Student: The target is a phosphopantetheine attachment site from Streptomyces, with this sequence: MTEDSVLKAVLAAVREVAPGAEISDDTALIAQRVIDSLSLLSLVSLLEKEFSVTIRDSEILPAHFESPLAVRAFLKSKGC

The starting antibody Fv, numbered sequentially along its heavy (H:) and light (L:) chains, is: VH: EVTLKESGPALVKPTQTLTLTCTFSGFSDNLWIMLDGWIRQPPGKALEWLANIQDDDRKFYNPSLKNRLTISKDTSKNQVVLTMTNMDPVDTATYYCARLADFRKFVWGQGTMVTVSS VL: DIQMTQSPSSLSASVGDRVTITCLASEDVRKLLAWYQQKPGKAPKLLIYAASRLESGVPSRFSGSGSGTDYTLTISSLQPEDFATYYCQQEKSRVWTFGGGTKVEIK

Co-folded model of the target and the binder:
């Protein structure tokens, strides 16, 4: 896989839960309200499916989801 | 953990306005997901969503009832309030408040029975 | 609104039976689905959240499965305390919607 494959999947998942949003690697997803509380839950569900990983409730934290890069770093820590 | 308690009248006459208050106590780690709301259940019938309010004060109403419902919150008292106008005997139900807590779970109050009759 | 169609509306079963209840959503709810047990005069009790995650204190005979629009609650070996009404709820939208319920009765 290319070194950006995780990031590409993250960006695709964000675009699915926030259609029409202009996002880049470092977009402040929560602070700019690109995603909100319920779209975050949809995002978590999509990522679990895409990466075949379990995201524990205790891992659903702002620091892990604040930007696409933060999400990528979190998924890397899960072995993705 | 968060606990929820409904308060309000047990008996309301037709045409009167019902006001219900949900009081929250305890602590939740996920303060940025605060979706609070009201659900009712007529005796022997299914659960019916009424309204909810988000932490940024956005409000959402059941379309079939939207002109009768008002939801608001008082953060200084940890309360969410539902007002329902023009009550009718068909509105007799148990009314529950609920909160989306810990990102994927709803926490429910114990419910309060409201009877609408003359 | 996301409509939830729950089936069957009632069933009769004996202690020890395997019970399966189905919930069909009108659109993909991305596994954002909960199952509740309700006994007469009581508030709904959470059994399953996120389609398949067992709530703390719920017996392991309860399990949830499904994805997309199709979801299932299974009770592997029905116990006397499991005779109740069961509801599904989608958590994807801010317009909360519930299934119509499944009453599980003693045969």
């Amino acid at each position: 896989m290319t070194e950006d494959s995780v990031l590409k999947a993250v960006l695709a998942a964000v675009r699915e839960v926030a259609p029409g949003a202009e996002i880049s690697d470092d977009t402040a997803l929560i602070a700019q309200r690109v995603i909100d509380s319920l779209s975050l839950l949809s995002l978590v569900s999509l990522l679990e499916k895409e990466f075949s990983v379990t995201i524990r409730d205790s891992e659903i934290l702002p620091a892990h989801f604040e930007s696409p890069l933060a999400v990528r770093a979190f998924l890397k820590s899960k072995g993705c | 953990e968060v606990t929820l308690k409904e308060s309000g009248p047990a008996l309301v006459k037709p045409t009167q306005t019902l006001t219900l208050t949900c009081t929250f106590s305890g602590f939740s780690d996920n303060l940025w997901i605060m979706l609070d709301g009201w659900i009712r259940q007529p005796p022997g019938k299914a659960l019916e969503w009424l309204a909810n309010i988000q932490d940024d004060d956005r409000k959402f109403y059941n379309p079939s009832l939207k002109n009768r419902l008002t939801i608001s919150k008082d953060t200084s008292k940890n309360q969410v309030v539902l007002t329902m106008t023009n009550m009718d005997p068909v509105d007799t139900a148990t009314y529950y408040c609920a909160r989306l807590a810990d990102f994927r779970k709803f926490v429910w109050g114990q419910g309060t029975m409201v009877t609408v009759s003359s | 609104d996301i409509q939830m169609t729950q089936s069957p509306s009632s069933l009769s079963a004996s202690v020890g039976d395997r019970v399966t209840i189905t919930c069909l959503a009108s659109e993909d709810v991305r596994k954002l689905l909960a199952w509740y047990q309700q006994k007469p005069g009581k508030a709904p009790k959470l059994l399953i959240y996120a389609a398949s995650r067992l709530e703390s204190g719920v017996p392991s005979r309860f399990s949830g499965s499904g994805s997309g629009t199709d979801y299932t609650l299974t009770i592997s070996s029905l116990q006397p305390e499991d005779f109740a009404t069961y509801y599904c709820q989608q958590e994807k939208s801010r317009v909360w919607t519930f299934g119509g319920g499944t009453k599980v009765e003693i045969k």

All structures and binding effects here are computed estimates, untested by experiment.

How is binding affected by L:Arg30 to His together with L:Arg94 to Met?

Tutor: It isn't, really, in the predictions, so the starting design remains our reference. L:His30 keeps a backbone hydrogen bond to target Ser45 but loses arginine's salt bridge with Glu16 and its packing against Ser42 and Leu46. L:Met94 still rests on target Leu38 but cannot form the salt bridge with Asp36. Both bridges seem dispensable in this combination.

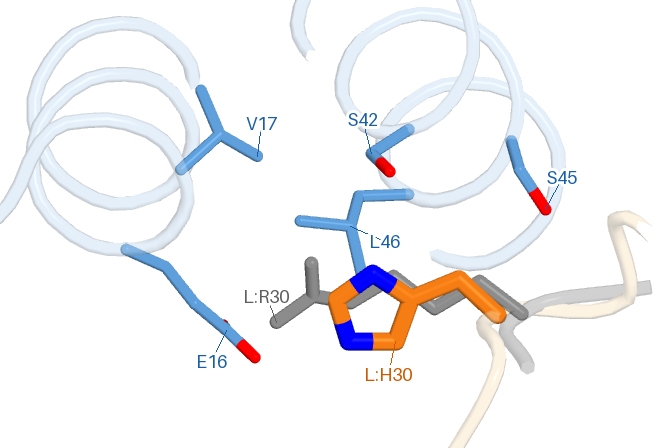
L:Arg30 to His is shown with the old side chain gray, the new one orange, and target residues including Glu16, Ser42 and Ser45 blue. Only one of the repeated predictions is pictured each time, with dashes for its possible hydrogen bonds; only those that persist from model to model count as bonds in the text.

Student: Is the H:Arg104 to Leu variant predicted to strengthen or weaken binding?

Tutor: To weaken it greatly. In the reference, this CDR-H3 arginine lies against target Leu41, forms salt bridges with Glu48 and Asp57, and hydrogen-bonds to the Ile55 backbone. The variant has no reliable modelled placement, but a purely hydrophobic side chain plausibly suits this acidic patch poorly.

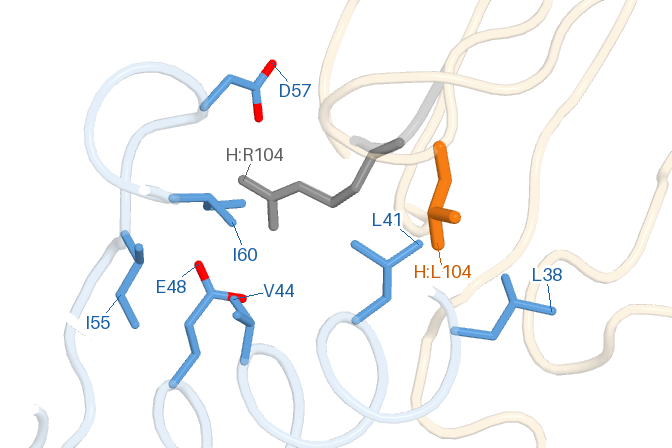
H:Arg104 to Leu is overlaid on the reference pose, near target Leu41, Glu48 and Asp57.

Student: Predict the outcome of H:Arg104 to Ala on complex formation.

Tutor: It is predicted to be strongly disfavoured, again with no trustworthy binding geometry. Alanine's methyl group can replace none of arginine's polar bonds. Since small and large nonpolar side chains both fare badly, missing polarity is a likelier cause than size alone.

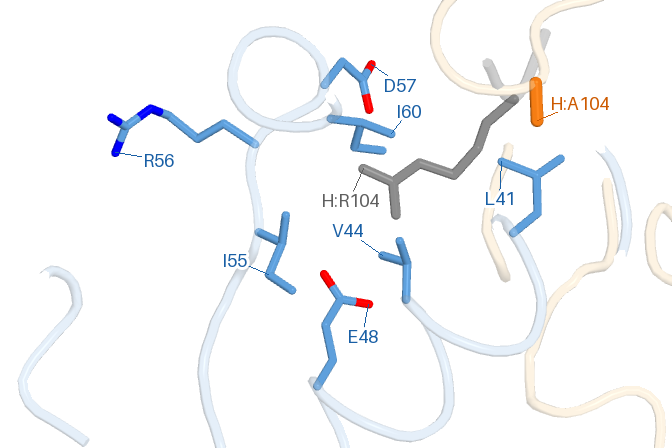
H:Arg104 to Ala is overlaid on the reference pose, near target Glu48, Ile55 and Asp57.

Student: Would H:Asp56 to Gln be worth keeping?

Tutor: Not especially; predicted binding barely changes. The CDR-H2 aspartate packs and pairs with target Arg33, whereas glutamine makes no lasting contact. Neighbouring H:Asp57 takes over the salt bridge, which may compensate. Elsewhere, H:Phe103 shifts from target Leu40 and Ile60 to target Asp57.

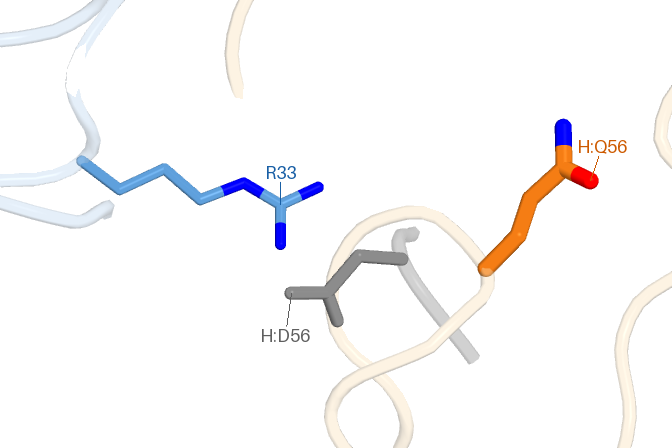
H:Asp56 to Gln is shown with target Arg33.

Student: How is binding affected by L:Arg94 to His?

Tutor: Positively, by prediction, and this variant becomes the reference. The CDR-L3 histidine stays against target Leu38 and replaces the salt bridge to Asp36 with a hydrogen bond. A compact polar ring may suit a spot where acidic and hydrophobic residues meet. However, L:Arg53 also gains a salt bridge with target Asp57, and H:Phe103 leaves target Leu40 and Ile60, so the cause may not be local.

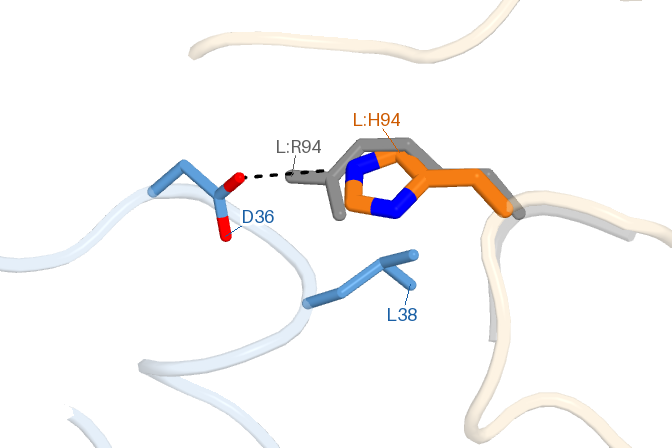
L:Arg94 to His appears beside target Asp36 and Leu38.

Student: Is L:Arg30 to Lys expected to strengthen or weaken binding?

Tutor: It is expected to weaken it sharply. The CDR-L1 arginine pairs with target Glu16, and its backbone hydrogen-bonds to Ser45. The lysine variant cannot be placed with confidence, despite keeping the charge. The contacts don't explain this, particularly as histidine is tolerated here in the earlier double swap.

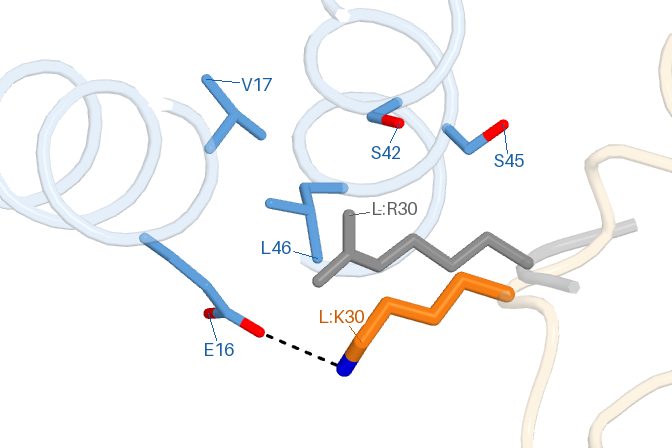
L:Arg30 to Lys is shown with target Glu16, Ser42 and Ser45.

Student: What do H:Leu100 to Lys and L:Lys92 to Ile together do to complex formation?

Tutor: They are predicted to disfavour it heavily. In the reference, H:Leu100 sits against target Leu38, while L:Lys92 only grazes Leu38 and Ser42. No dependable arrangement emerges for the variant. Putting a charge beside that leucine could be costly, but neither swap is tested alone.

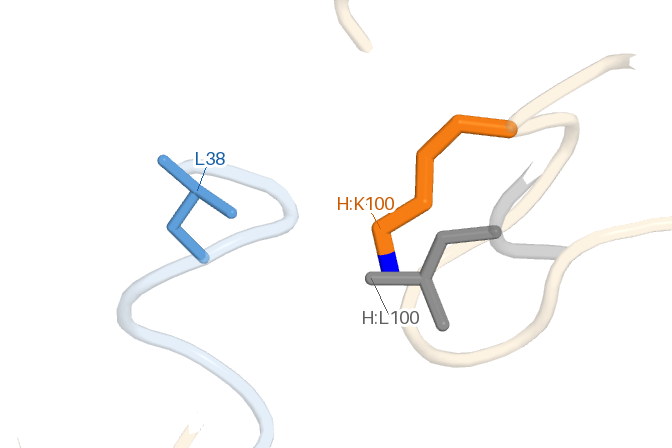
H:Leu100 to Lys is shown with target Leu38.

Student: If H:Phe103 to Glu were adopted, would it be worth keeping?

Tutor: Not particularly; modelled binding hardly moves. Both side chains at this CDR-H3 position merely brush target Asp57. With so little contact, even exchanging an aromatic ring for an acid seems to matter little.

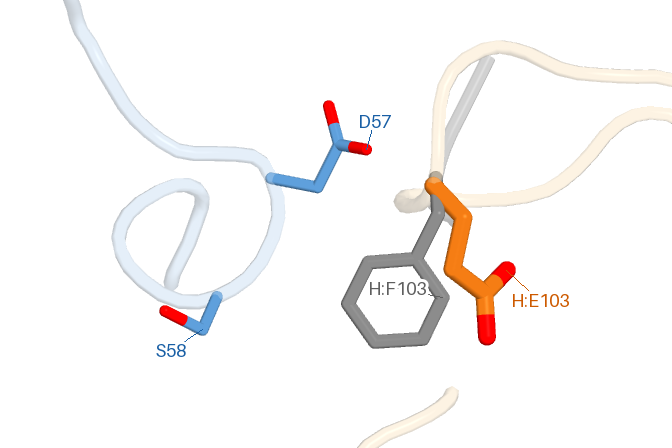
H:Phe103 to Glu appears near target Asp57 and Ser58.

Student: How does H:Arg58 to Asn affect binding?

Tutor: Hardly at all, in the predictions. The CDR-H2 arginine's salt bridge with target Asp36 disappears, and asparagine finds no consistent partner. Target Asp36 also has a hydrogen bond from L:His94, which may make the bridge expendable.

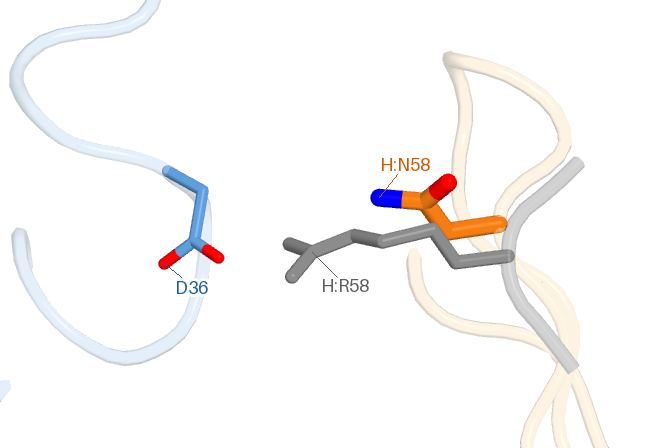
H:Arg58 to Asn is shown with target Asp36.

Student: Is H:Met34 to Tyr with L:Glu91 to Leu predicted to strengthen or weaken binding?

Tutor: To strengthen it, and both swaps join the reference. In CDR-H1, H:Met34 has no stable target contact, and tyrosine just reaches target Ser37. In CDR-L3, both L:Glu91 and its replacement only skim target Leu38. Meanwhile, L:Arg53 loses its bridge to target Asp57. These contacts don't account for the gain. Removing a charge near a hydrophobic surface or supporting the loops better might help, but neither swap can take the credit alone.

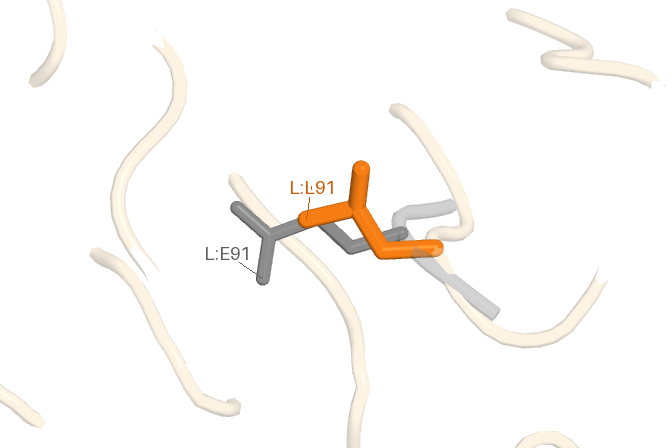
L:Glu91 to Leu is shown with no target residue close enough to draw.

Student: Predict the outcome of L:Trp96 to Leu on complex formation.

Tutor: It is predicted to be favoured, so this swap is carried forward too. The CDR-L3 tryptophan makes no persistent contact, whereas leucine settles against target Leu38, which H:Leu100 now leaves. The smaller, branched side chain may fit against that leucine better than a broad, rigid ring can.

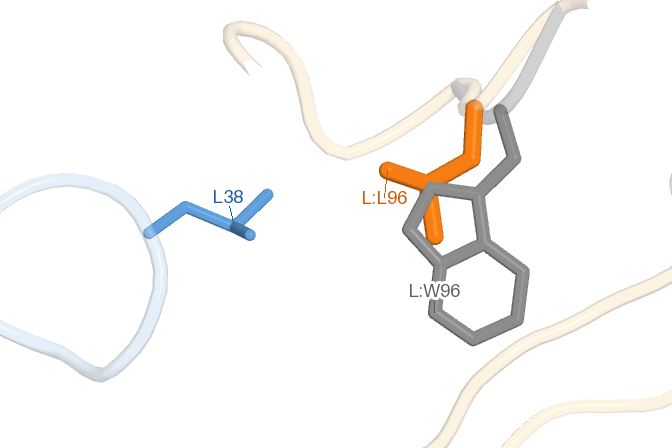
L:Trp96 to Leu appears beside target Leu38.

Student: Is L:Arg53 to Lys worth adopting?

Tutor: Not especially; computed binding is about the same. The CDR-L2 arginine forms a salt bridge with target Glu48, while the shorter lysine makes only glancing contact with Glu48 and Thr54. H:Arg104 also pairs with that glutamate, perhaps cushioning the loss.

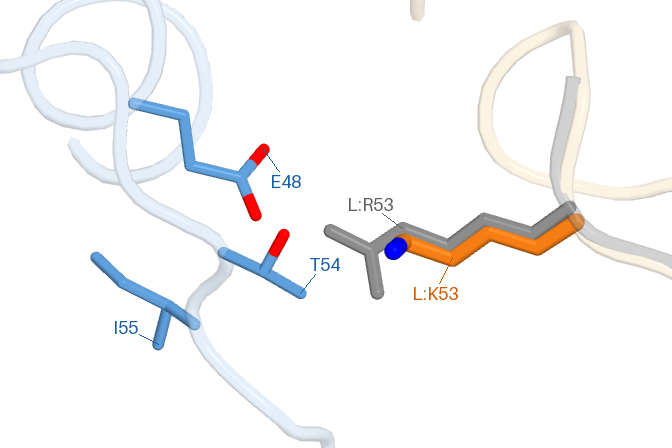
L:Arg53 to Lys is shown with target Glu48, Thr54 and Ile55.

Student: How is binding affected by H:Leu35 to Tyr?

Tutor: Negatively, according to the predictions. The CDR-H1 leucine rests on target Leu38. Tyrosine touches both Leu38 and Ser37, and H:Tyr34 gains a backbone hydrogen bond to that serine, but L:Leu96 loses its contact with target Leu38. The larger ring may disrupt a snug hydrophobic cluster, at a cost the added contacts don't repay.

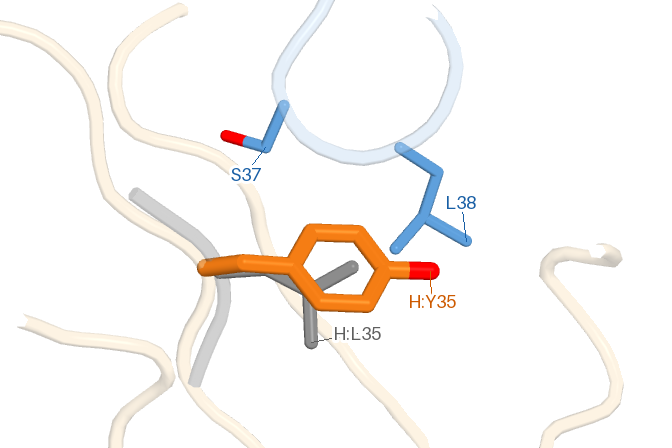
H:Leu35 to Tyr appears beside target Ser37 and Leu38.

Student: Does H:Asp56 to Ser with H:Phe103 to Val strengthen or weaken binding?

Tutor: Neither; predicted binding stays about the same. H:Ser56 keeps the packing against target Arg33 without the salt bridge, and H:Val103 lies against target Asp57 as phenylalanine does. A close approach between the positive charges of H:Arg58 and target Arg33 also disappears, possibly offsetting the lost bridge.

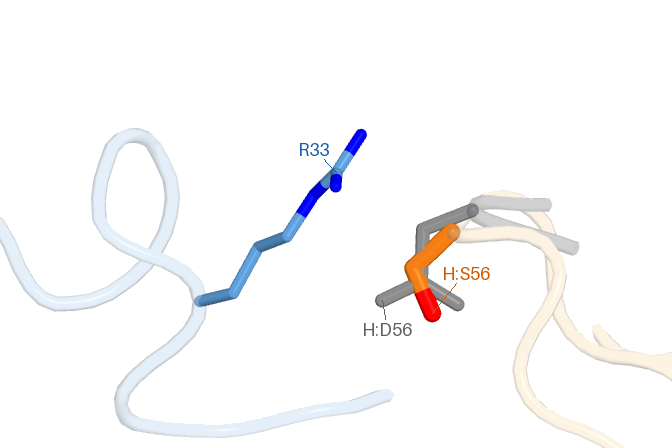
H:Asp56 to Ser, from the double swap, is shown with target Arg33.

Student: What is the outcome for complex formation of H:Asp29 to Glu with H:Ile33 to Leu?

Tutor: It is predicted to be essentially unaffected. Both swaps are in CDR-H1. Neither acid engages the target steadily, and H:Leu33 covers target Asp36, Ser37 and Leu40 just as isoleucine does. That surface appears to accept either branching pattern.

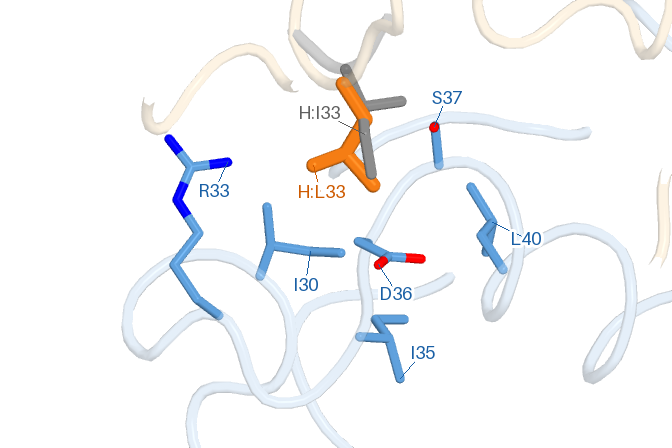
H:Ile33 to Leu is shown with target Asp36, Ser37 and Leu40.

Student: Would H:Asp56 to Ser be worth keeping on its own?

Tutor: Not really; expected binding changes little. Serine again touches target Arg33 without pairing charges. H:Arg58 loses both its unfavourable closeness to target Arg33 and its bridge to Asp36. Together with the glutamine variant, this suggests that the position does not need an acid.

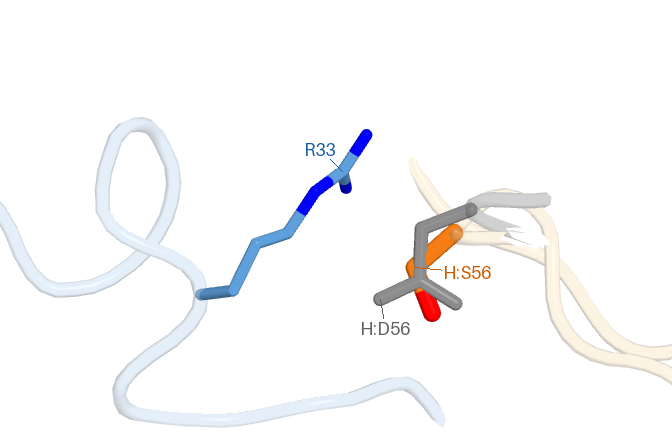
The single swap H:Asp56 to Ser is shown with target Arg33.

Student: How is binding affected by H:Arg104 to Asn?

Tutor: It isn't much, by prediction, so the reference stands. Arginine's packing against target Leu41 and Ile60, bridges to Glu48 and Asp57, and bond to the Ile55 backbone give way to a hydrogen bond with Asp57. L:Arg53 also gains a bridge to that aspartate. Asparagine may supply polarity that leucine and alanine lack, though those swaps are made in the starting design, and this reference may simply be more forgiving.

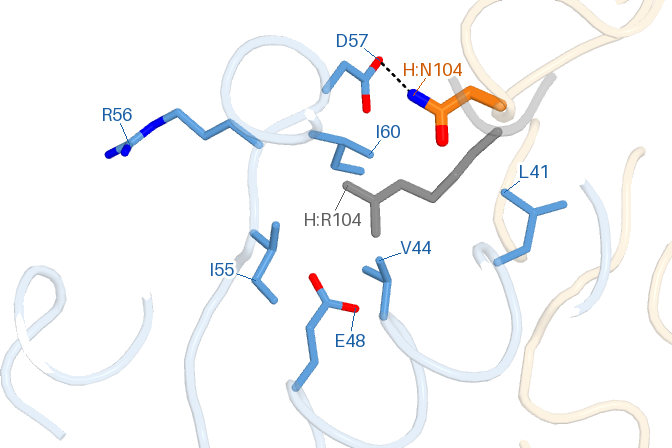
H:Arg104 to Asn appears near target Leu41, Glu48 and Asp57.

Student: Which design ranks best overall?

Tutor: The one combining L:Arg94 to His, H:Met34 to Tyr, L:Glu91 to Leu and L:Trp96 to Leu. It is predicted to bind far better than the start, with a confidently modelled interface.

Its sequence is: VH: EVTLKESGPALVKPTQTLTLTCTFSGFSDNLWIYLDGWIRQPPGKALEWLANIQDDDRKFYNPSLKNRLTISKDTSKNQVVLTMTNMDPVDTATYYCARLADFRKFVWGQGTMVTVSS VL: DIQMTQSPSSLSASVGDRVTITCLASEDVRKLLAWYQQKPGKAPKLLIYAASRLESGVPSRFSGSGSGTDYTLTISSLQPEDFATYYCQQLKSHVLTFGGGTKVEIK

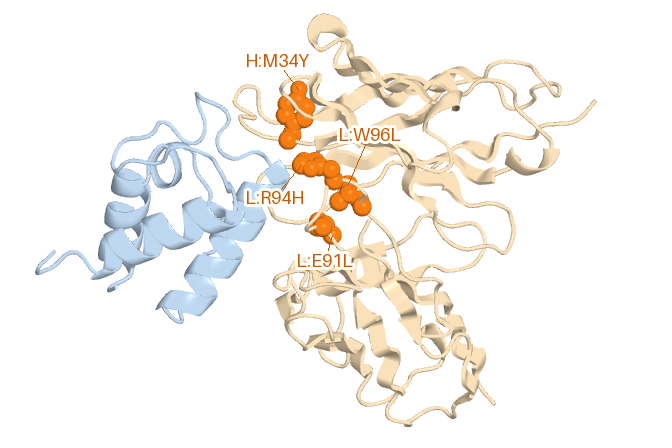
The whole final complex shows the target in pale blue, the binder in pale orange, and side chains that differ from the start as orange spheres.

Student: So what does this target want from a binder?

Tutor: The predictions favour well-fitted hydrophobic side chains along the target helix bearing Leu38, Leu40 and Leu41. H:Leu35 and L:Leu96 meet Leu38, while H:Leu100 and L:Leu32 meet Leu41. H:Trp32 spans target Ile30, Leu40 and Ile60 through Pro62, and H:Ile33, or a leucine there, also covers Leu40. Near this core, H:Tyr34 and L:Leu91 are favoured as a pair.

Around it, they favour polar partners for the target's acids: L:His94 at Asp36, L:Arg30 at Glu16, and H:Arg104 at Glu48 and Asp57, with asparagine an acceptable substitute for the last in the best design. The salt bridges from H:Asp56, H:Arg58 and L:Arg53 each appear dispensable, and H:Phe103 tolerates quite different side chains.

The predictions argue against leucine or alanine replacing H:Arg104, lysine replacing L:Arg30, and the combination of H:Lys100 with L:Ile92. Beside target Leu38, they prefer leucines to the bulky rings of H:Tyr35 and L:Trp96.